# A nanobody against a gammaproteobacterial cytoplasmic protein

The surface we are covering is a largely hydrophobic patch where helices meet strands, with polar and charged residues along its edges. It belongs to a cytoplasmic protein from Gammaproteobacteria, of which our sequence may be a single domain. Every structure and binding outcome here comes from computation; nothing has been measured.

Here is the target: MLNKLLNSFTSDFTMITMTGQSVTLSQVKMMFSQNIGTRAGLKIEIDECEVITSNEEEVVLRYREKQTQNGNSHCRWSVVIISFSDGHPRWRYLHETAISA

And here is the starting nanobody: EVQLVESGGGLVQPGGSLRLSCAASGRISSLNLLGWYRQAPGKGRELVAGILDVSGNTGYADSVKGRFTISRDNAKNTLYLQMNSLRPEDTAVYYCAFELPTFSALLYGDYDYWGQGTLVTVSS

The predicted pose of the binder on its target:
Amino acid sequence: MLNKLLNSFTSDFTMITMTGQSVTLSQVKMMFSQNIGTRAGLKIEIDECEVITSNEEEVVLRYREKQTQNGNSHCRWSVVIISFSDGHPRWRYLHETAISA
Amino acid sequence: EVQLVESGGGLVQPGGSLRLSCAASGRISSLNLLGWYRQAPGKGRELVAGILDVSGNTGYADSVKGRFTISRDNAKNTLYLQMNSLRPEDTAVYYCAFELPTFSALLYGDYDYWGQGTLVTVSS
């Protein structure tokens, strides 16, 4: 599991959370080690996918994510950069914005 | 719920070709990363080729670049791997996978779907 996490991100990965916090890859590793499999019953639905720009090495896309657990739900927009430059798709950047209920 | 069924494996001579198919049943998100993995005896499972469904971007392991081609038929809900110029080191069980690579899915648990695997043997 941890090796899959390391292979999912570029070494310079960063993200902005829904609360505006800047998070580095080191902090992501800690979050994954503490949270893998901890949200039983979580359902993730993705829609509104749009490719903003792409070339052979990278894609920038936006999508909407709805999470539902125990009757509660919330939505967020995400913009991501995914790199294909080393033959493996890897997340390079993520920016999340909460959608008001 | 997604079920994946691989086919197309078999015995082939070095230099030969095979085409693997992965038929999916159920709804697939356009954000899914669709991939072929392989596992040789005594080795870990490695990514061979991937395609991001929404954009069509592809990536290949160095060991197969130029010889293997991943492709997607959305109308038939099927993922393909065309394998040309096969070598004995390509011998492995090949798995298709439909992964949801979002940060939340990776952080909180298993939202991936895997097939049962199909054996490819490259031997004279």

Numbering runs sequentially along each chain, without an antibody scheme. The binder's CDR3 loop lies between the target's helical residues, such as F32, and strand residues, such as Y63 and W91. CDR2 reaches target V51 and F84, and CDR1 touches target I46. Each mutant is built on the incumbent, our best design so far, and compared with it.

## The middle of CDR3 and its flanks

We begin with T102K, F103Y and A105R in CDR3. According to the prediction, they make the binder far worse at holding the target. No reliable pose emerges. Binder T102 normally rests on target I46, Y63 and W91, and F103 among target M15, V28, F32 and L94. Charges and a hydroxyl are plausibly costly in such greasy surroundings, though we cannot single one out.

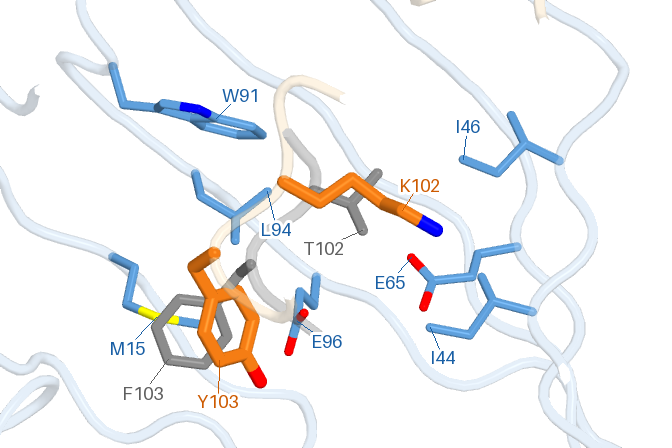
F103Y and T102K near target M15, I46, W91 and L94, with old side chains gray, new ones orange and target residues blue. The close-ups each come from a single predicted structure, whose polar contacts are dashed; the discussion ignores those that don't recur across predictions.

Next come S29N, L52I and S104N. For predicted binding, the set is detrimental. Binder N29 gains a hydrogen bond to the backbone of target I46, and I52 adds target I82. Position 104 trades hydrogen bonds with target Q67 and R76 for one with E96, keeping E65. These contacts don't explain the loss.

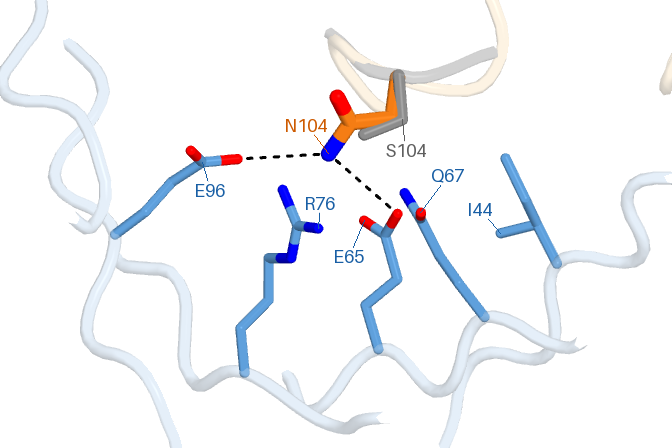
S104N beside target E65, Q67, R76 and E96.

With V54I and S104A in place, the target is predicted to be engaged better than by the incumbent. In CDR2, the longer isoleucine reaches target C49 as well as V51. Alanine gives up the serine's hydrogen bonds and only grazes the target. Perhaps those bonds barely repaid the cost of shedding water, or perhaps the extra packing outweighs them. Both replacements carry forward.

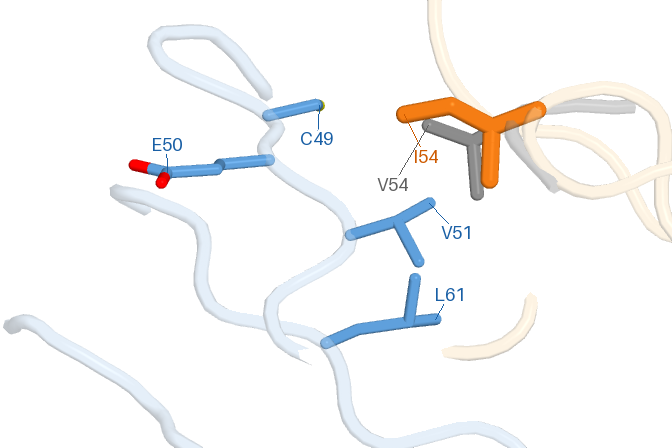
V54I beside target C49, E50, V51 and L61.

Now take L52G, F103L and L107T. The model says they leave the binder with a far weaker hold, and it cannot place the complex with confidence. Binder L52 covers target V59 and F84, F103 sits in its hydrophobic cluster, and L107 meets target F32. Each replacement removes nonpolar bulk, a likely shared cause.

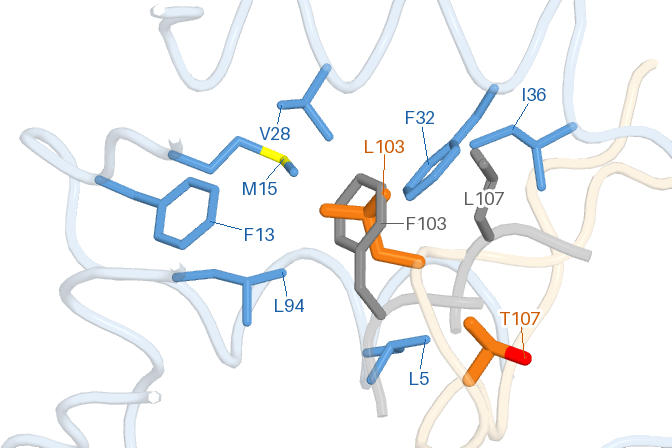
F103L and L107T near target M15, V28, F32 and L94.

## CDR2 and the far end of CDR3

For binding, I54V, N57F and Y111F together are computed to be strongly detrimental. Binder V54 leaves target C49 and V51 for L61. The new rings at 57 and 111 still pack, but lose hydrogen bonds to the target backbone, at N55 and at L42 and K43 respectively. Those polar anchors may be part of what is missing.

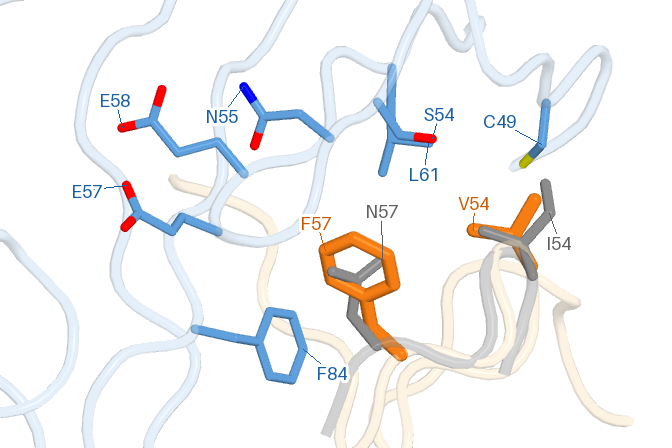
N57F and I54V near target C49, S54, N55, L61 and F84.

With L107N, Y108P and Y111V in place, modelled engagement is worse than the incumbent's. Binder N107 keeps target F32 and adds R39, but P108 abandons target N35, R39 and L42 for I36, and V111 makes no lasting contact. The pose shifts toward target K4, L5 and L6, apparently without making up for the lost tyrosines.

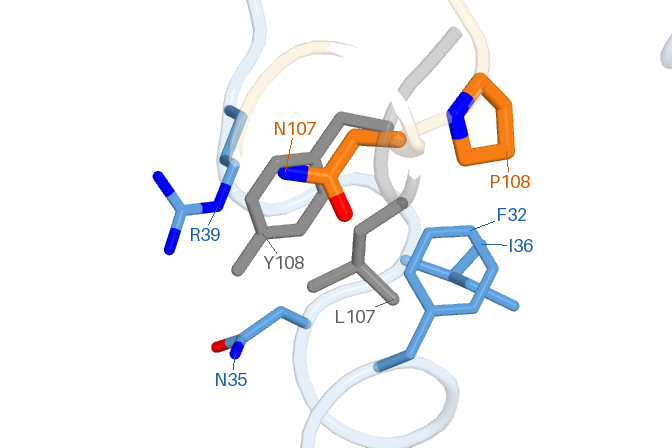
Y108P and L107N near target F32, N35, I36 and R39, with the old binder laid onto the new pose.

L52F and N57G, according to the prediction, make the binder far worse at holding the target. Binder F52 actually touches more, adding target L61 and I82. Glycine at 57, however, loses the bond to target N55 and the packing on V59 and F84. That bond has again vanished in a poor mutant, which is suggestive but not proof.

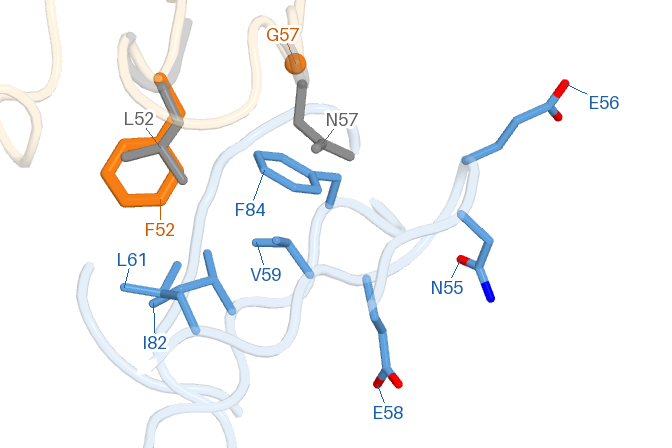
L52F and N57G near target N55, V59, L61, I82 and F84.

## Around target W91

We turn to E99P, P101M and T102I in CDR3. For predicted binding, they are beneficial. Binder P99 gives up the salt bridge to target K4, but M101 packs on target I82 and W91, where proline only brushed Y63 and W91. Binder I102 keeps target I46 and Y63, and F103 gains a backbone hydrogen bond to that tyrosine. Methionine's flexible, nonpolar reach is an attractive explanation, though it isn't tested alone. All three join the incumbent.

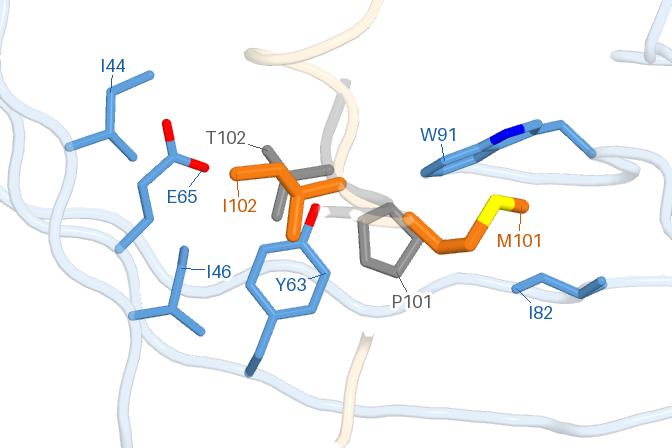
T102I and P101M near target I46, Y63, I82 and W91.

With G59R and L106H in place, the target is expected to be engaged far less well. Binder R59 reaches target F84 and D86, while neighbouring Y60 loses its backbone bond to target G87. Binder H106 keeps target W91 but lets go of L5 and F32. A polar ring probably suits that oily spot poorly, and the arginine may disturb the backbone pairing.

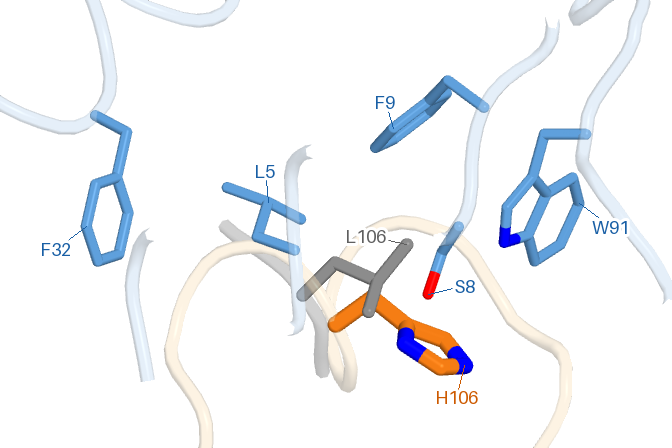
L106H beside target L5, F9, F32 and W91.

## The rim and the strand contacts

Consider N32Y in CDR1 and D110N in CDR3. The prediction has the binder holding the target about as well as before. Neither position makes a persistent contact, before or after, so the target presumably has little preference here. The incumbent stays.

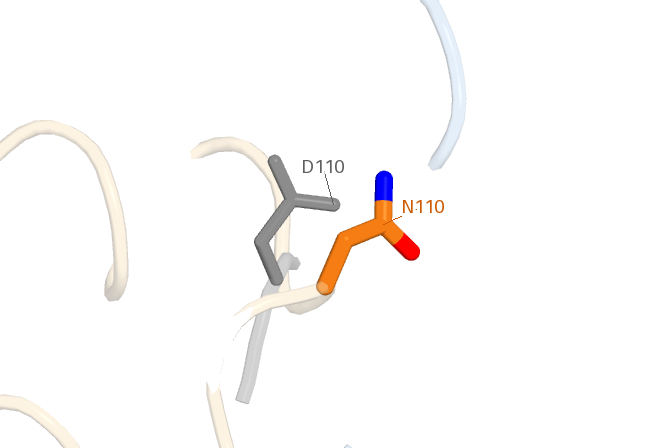
D110N, with no target residue close enough to be drawn.

For binding, I54V, M101L and A104S are predicted to be detrimental. Binder V54 loses target C49 and E50, L101 keeps target I82 and W91, and S104 recovers hydrogen bonds to target E65 and Q67. Binder F103 also slips off target W91 and Y63. Restoring the serine's bonds does not rescue this combination.

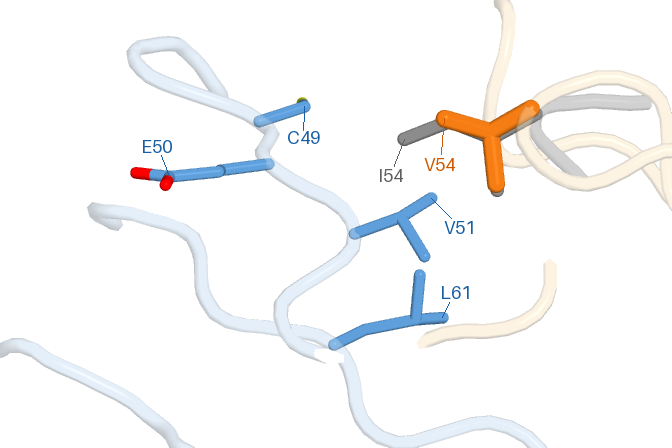
I54V beside target C49, E50, V51 and L61.

With S30P, D53N and I102T in place, computed engagement roughly matches the incumbent's, and we keep none of them. Binder P30 settles against target C49, N53 stays clear of the target, and T102 meets target I46 and Y63 just as isoleucine does. This hints that isoleucine at 102 was not the main source of the earlier gain.

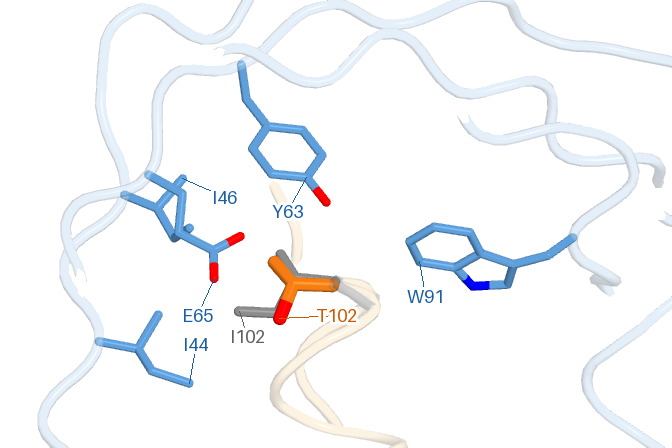
I102T beside target I44, I46, Y63 and W91.

S29F, N32Y and D110N make the binder no better or worse in the prediction, so the incumbent stands. The aromatic rings find no stable partner, and binder N110 merely skims target R39. Binder F103 loses its backbone bond to target Y63, which therefore looks dispensable.

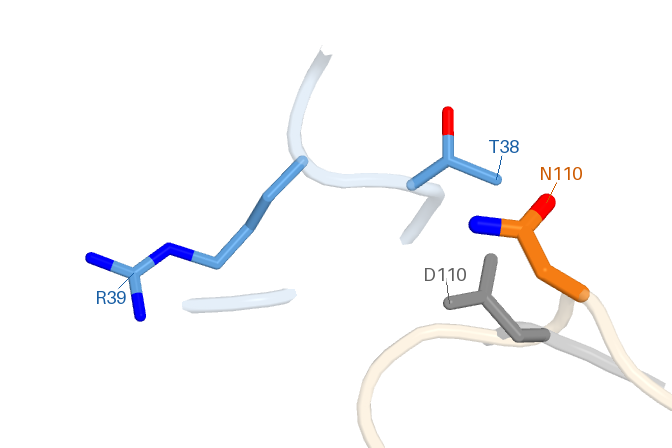
D110N near target T38 and R39.

For modelled binding, I102V and A104G are about neutral, and are not adopted. Binder V102 still packs on target I46 and Y63, and G104, like alanine, only grazes target I44, E65 and Q67. Although binder F103 sheds some contacts, both positions seem to tolerate a little trimming.

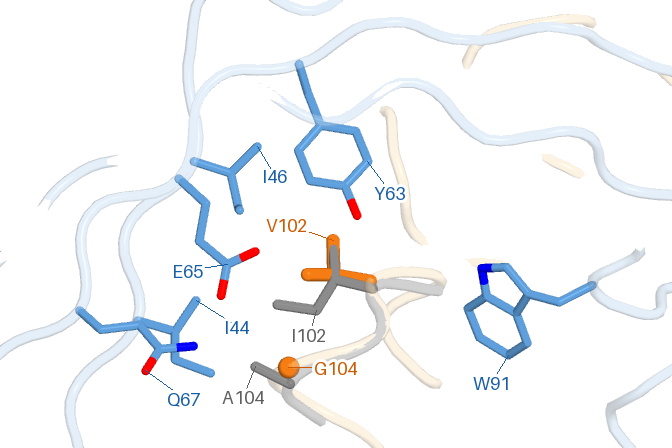
I102V and A104G near target I44, I46, Y63, E65 and Q67.

## The helical side and its neighbours

With L52P, L106K and Y108H in place, predicted engagement is far worse, and no dependable pose appears. In the incumbent, binder L52 covers target F84, L106 lies against target L5, F32 and W91, and Y108 packs along target R39 and hydrogen-bonds to it. Lysine would bring charge to a hydrophobic site, while proline could distort CDR2.

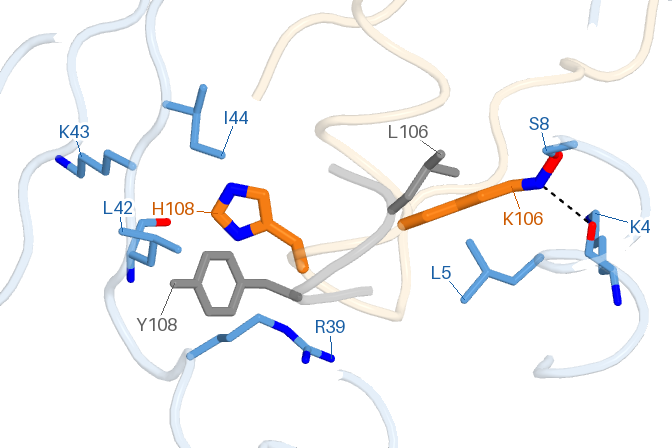
Y108H and L106K near target K4, L5, R39 and L42.

L31K, A104F and G109D are predicted to weaken the binder's hold greatly. Again there is no trustworthy structure. Binder L31 ordinarily packs on target C49 and Y63, A104 sits close to target I44, E65 and Q67, and G109 has no regular partner. Buried charge, crowding or a strained loop could each be responsible.

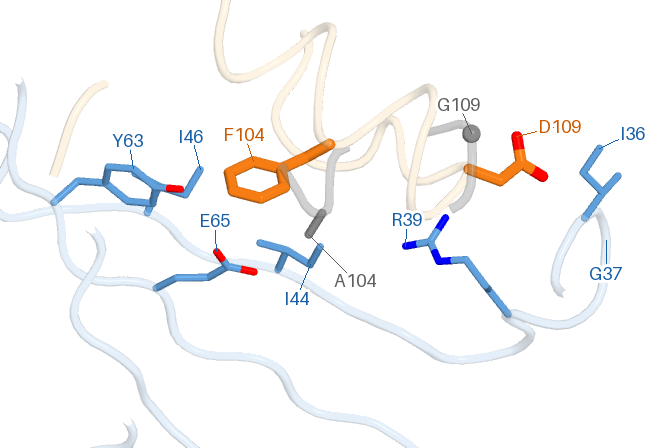
A104F and G109D near target R39, I44, Y63 and E65.

For binding, T58Y, L107F and Y108M come out strongly detrimental in the model, which settles on no convincing pose. Binder T58 only skirts target F84, whereas L107 fits against target M31, F32 and N35, with Y108 alongside. The replacements add no charge, so shape or the lost bond to target R39 may be at fault.

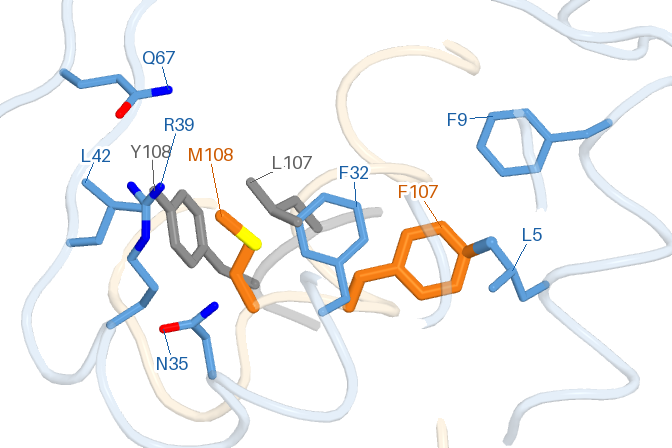
Y108M and L107F near target F32, N35, R39 and L42.

With I54L and Y108R in place, the target is predicted to be engaged worse than by the incumbent. Binder L54 retains target C49, V51 and L61 but loses E50. Binder R108 reaches target I44 and bonds to the backbone of L42, giving up N35 and the hydrogen bond to R39. Placing one arginine beside another may be unfavourable.

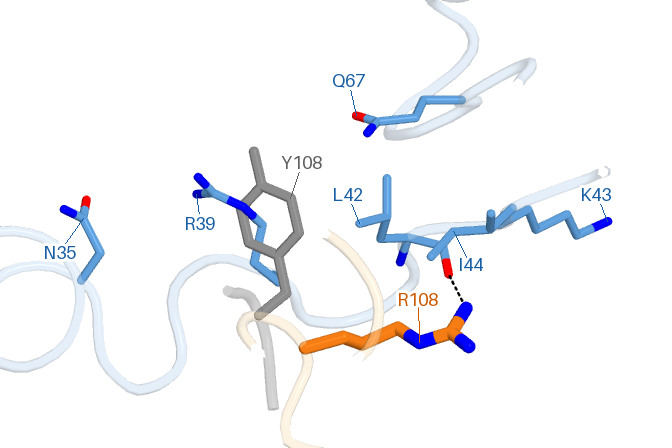
Y108R beside target N35, R39, L42 and I44.

## What this target wants

Our best design carries V54I, E99P, P101M, T102I and S104A. It is predicted to bind far better than the start, with a confidently modelled interface.

Its sequence is: EVQLVESGGGLVQPGGSLRLSCAASGRISSLNLLGWYRQAPGKGRELVAGILDISGNTGYADSVKGRFTISRDNAKNTLYLQMNSLRPEDTAVYYCAFPLMIFAALLYGDYDYWGQGTLVTVSS

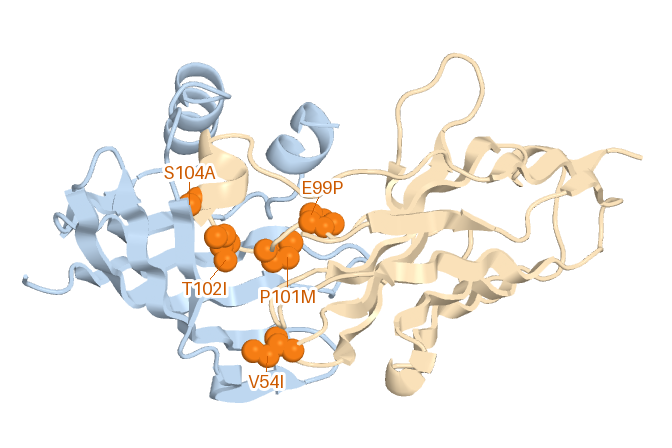
The final complex, with the target pale blue, the binder pale orange and side chains that differ from the start as orange spheres.

The replacements always come in groups, so read single-position preferences as inferences. The predictions favor a hydrophobic CDR3: binder M101 on target I82 and W91, F103 among target M15, V28, F32 and L94, and leucines at 106 and 107 around target F32. Binder position 102 accepts isoleucine, valine or threonine, 104 does best with alanine or glycine, and 108 with tyrosine beside target R39.

In the binder's CDR2, they favor leucine at 52 on target F84, isoleucine at 54 over target C49 and V51, and asparagine at 57 for the target's N55 backbone. Preserve binder Y60's backbone pairing with target G87, too. Binder positions 29, 30, 32, 53 and 110 appear more permissive.

The predictions argue against charge in the hydrophobic core, bulk at binder position 104, and stripping away the packing leucines and aromatics. They also give no automatic reward for a hydrogen bond or salt bridge: close nonpolar fit seems to count for more on this surface.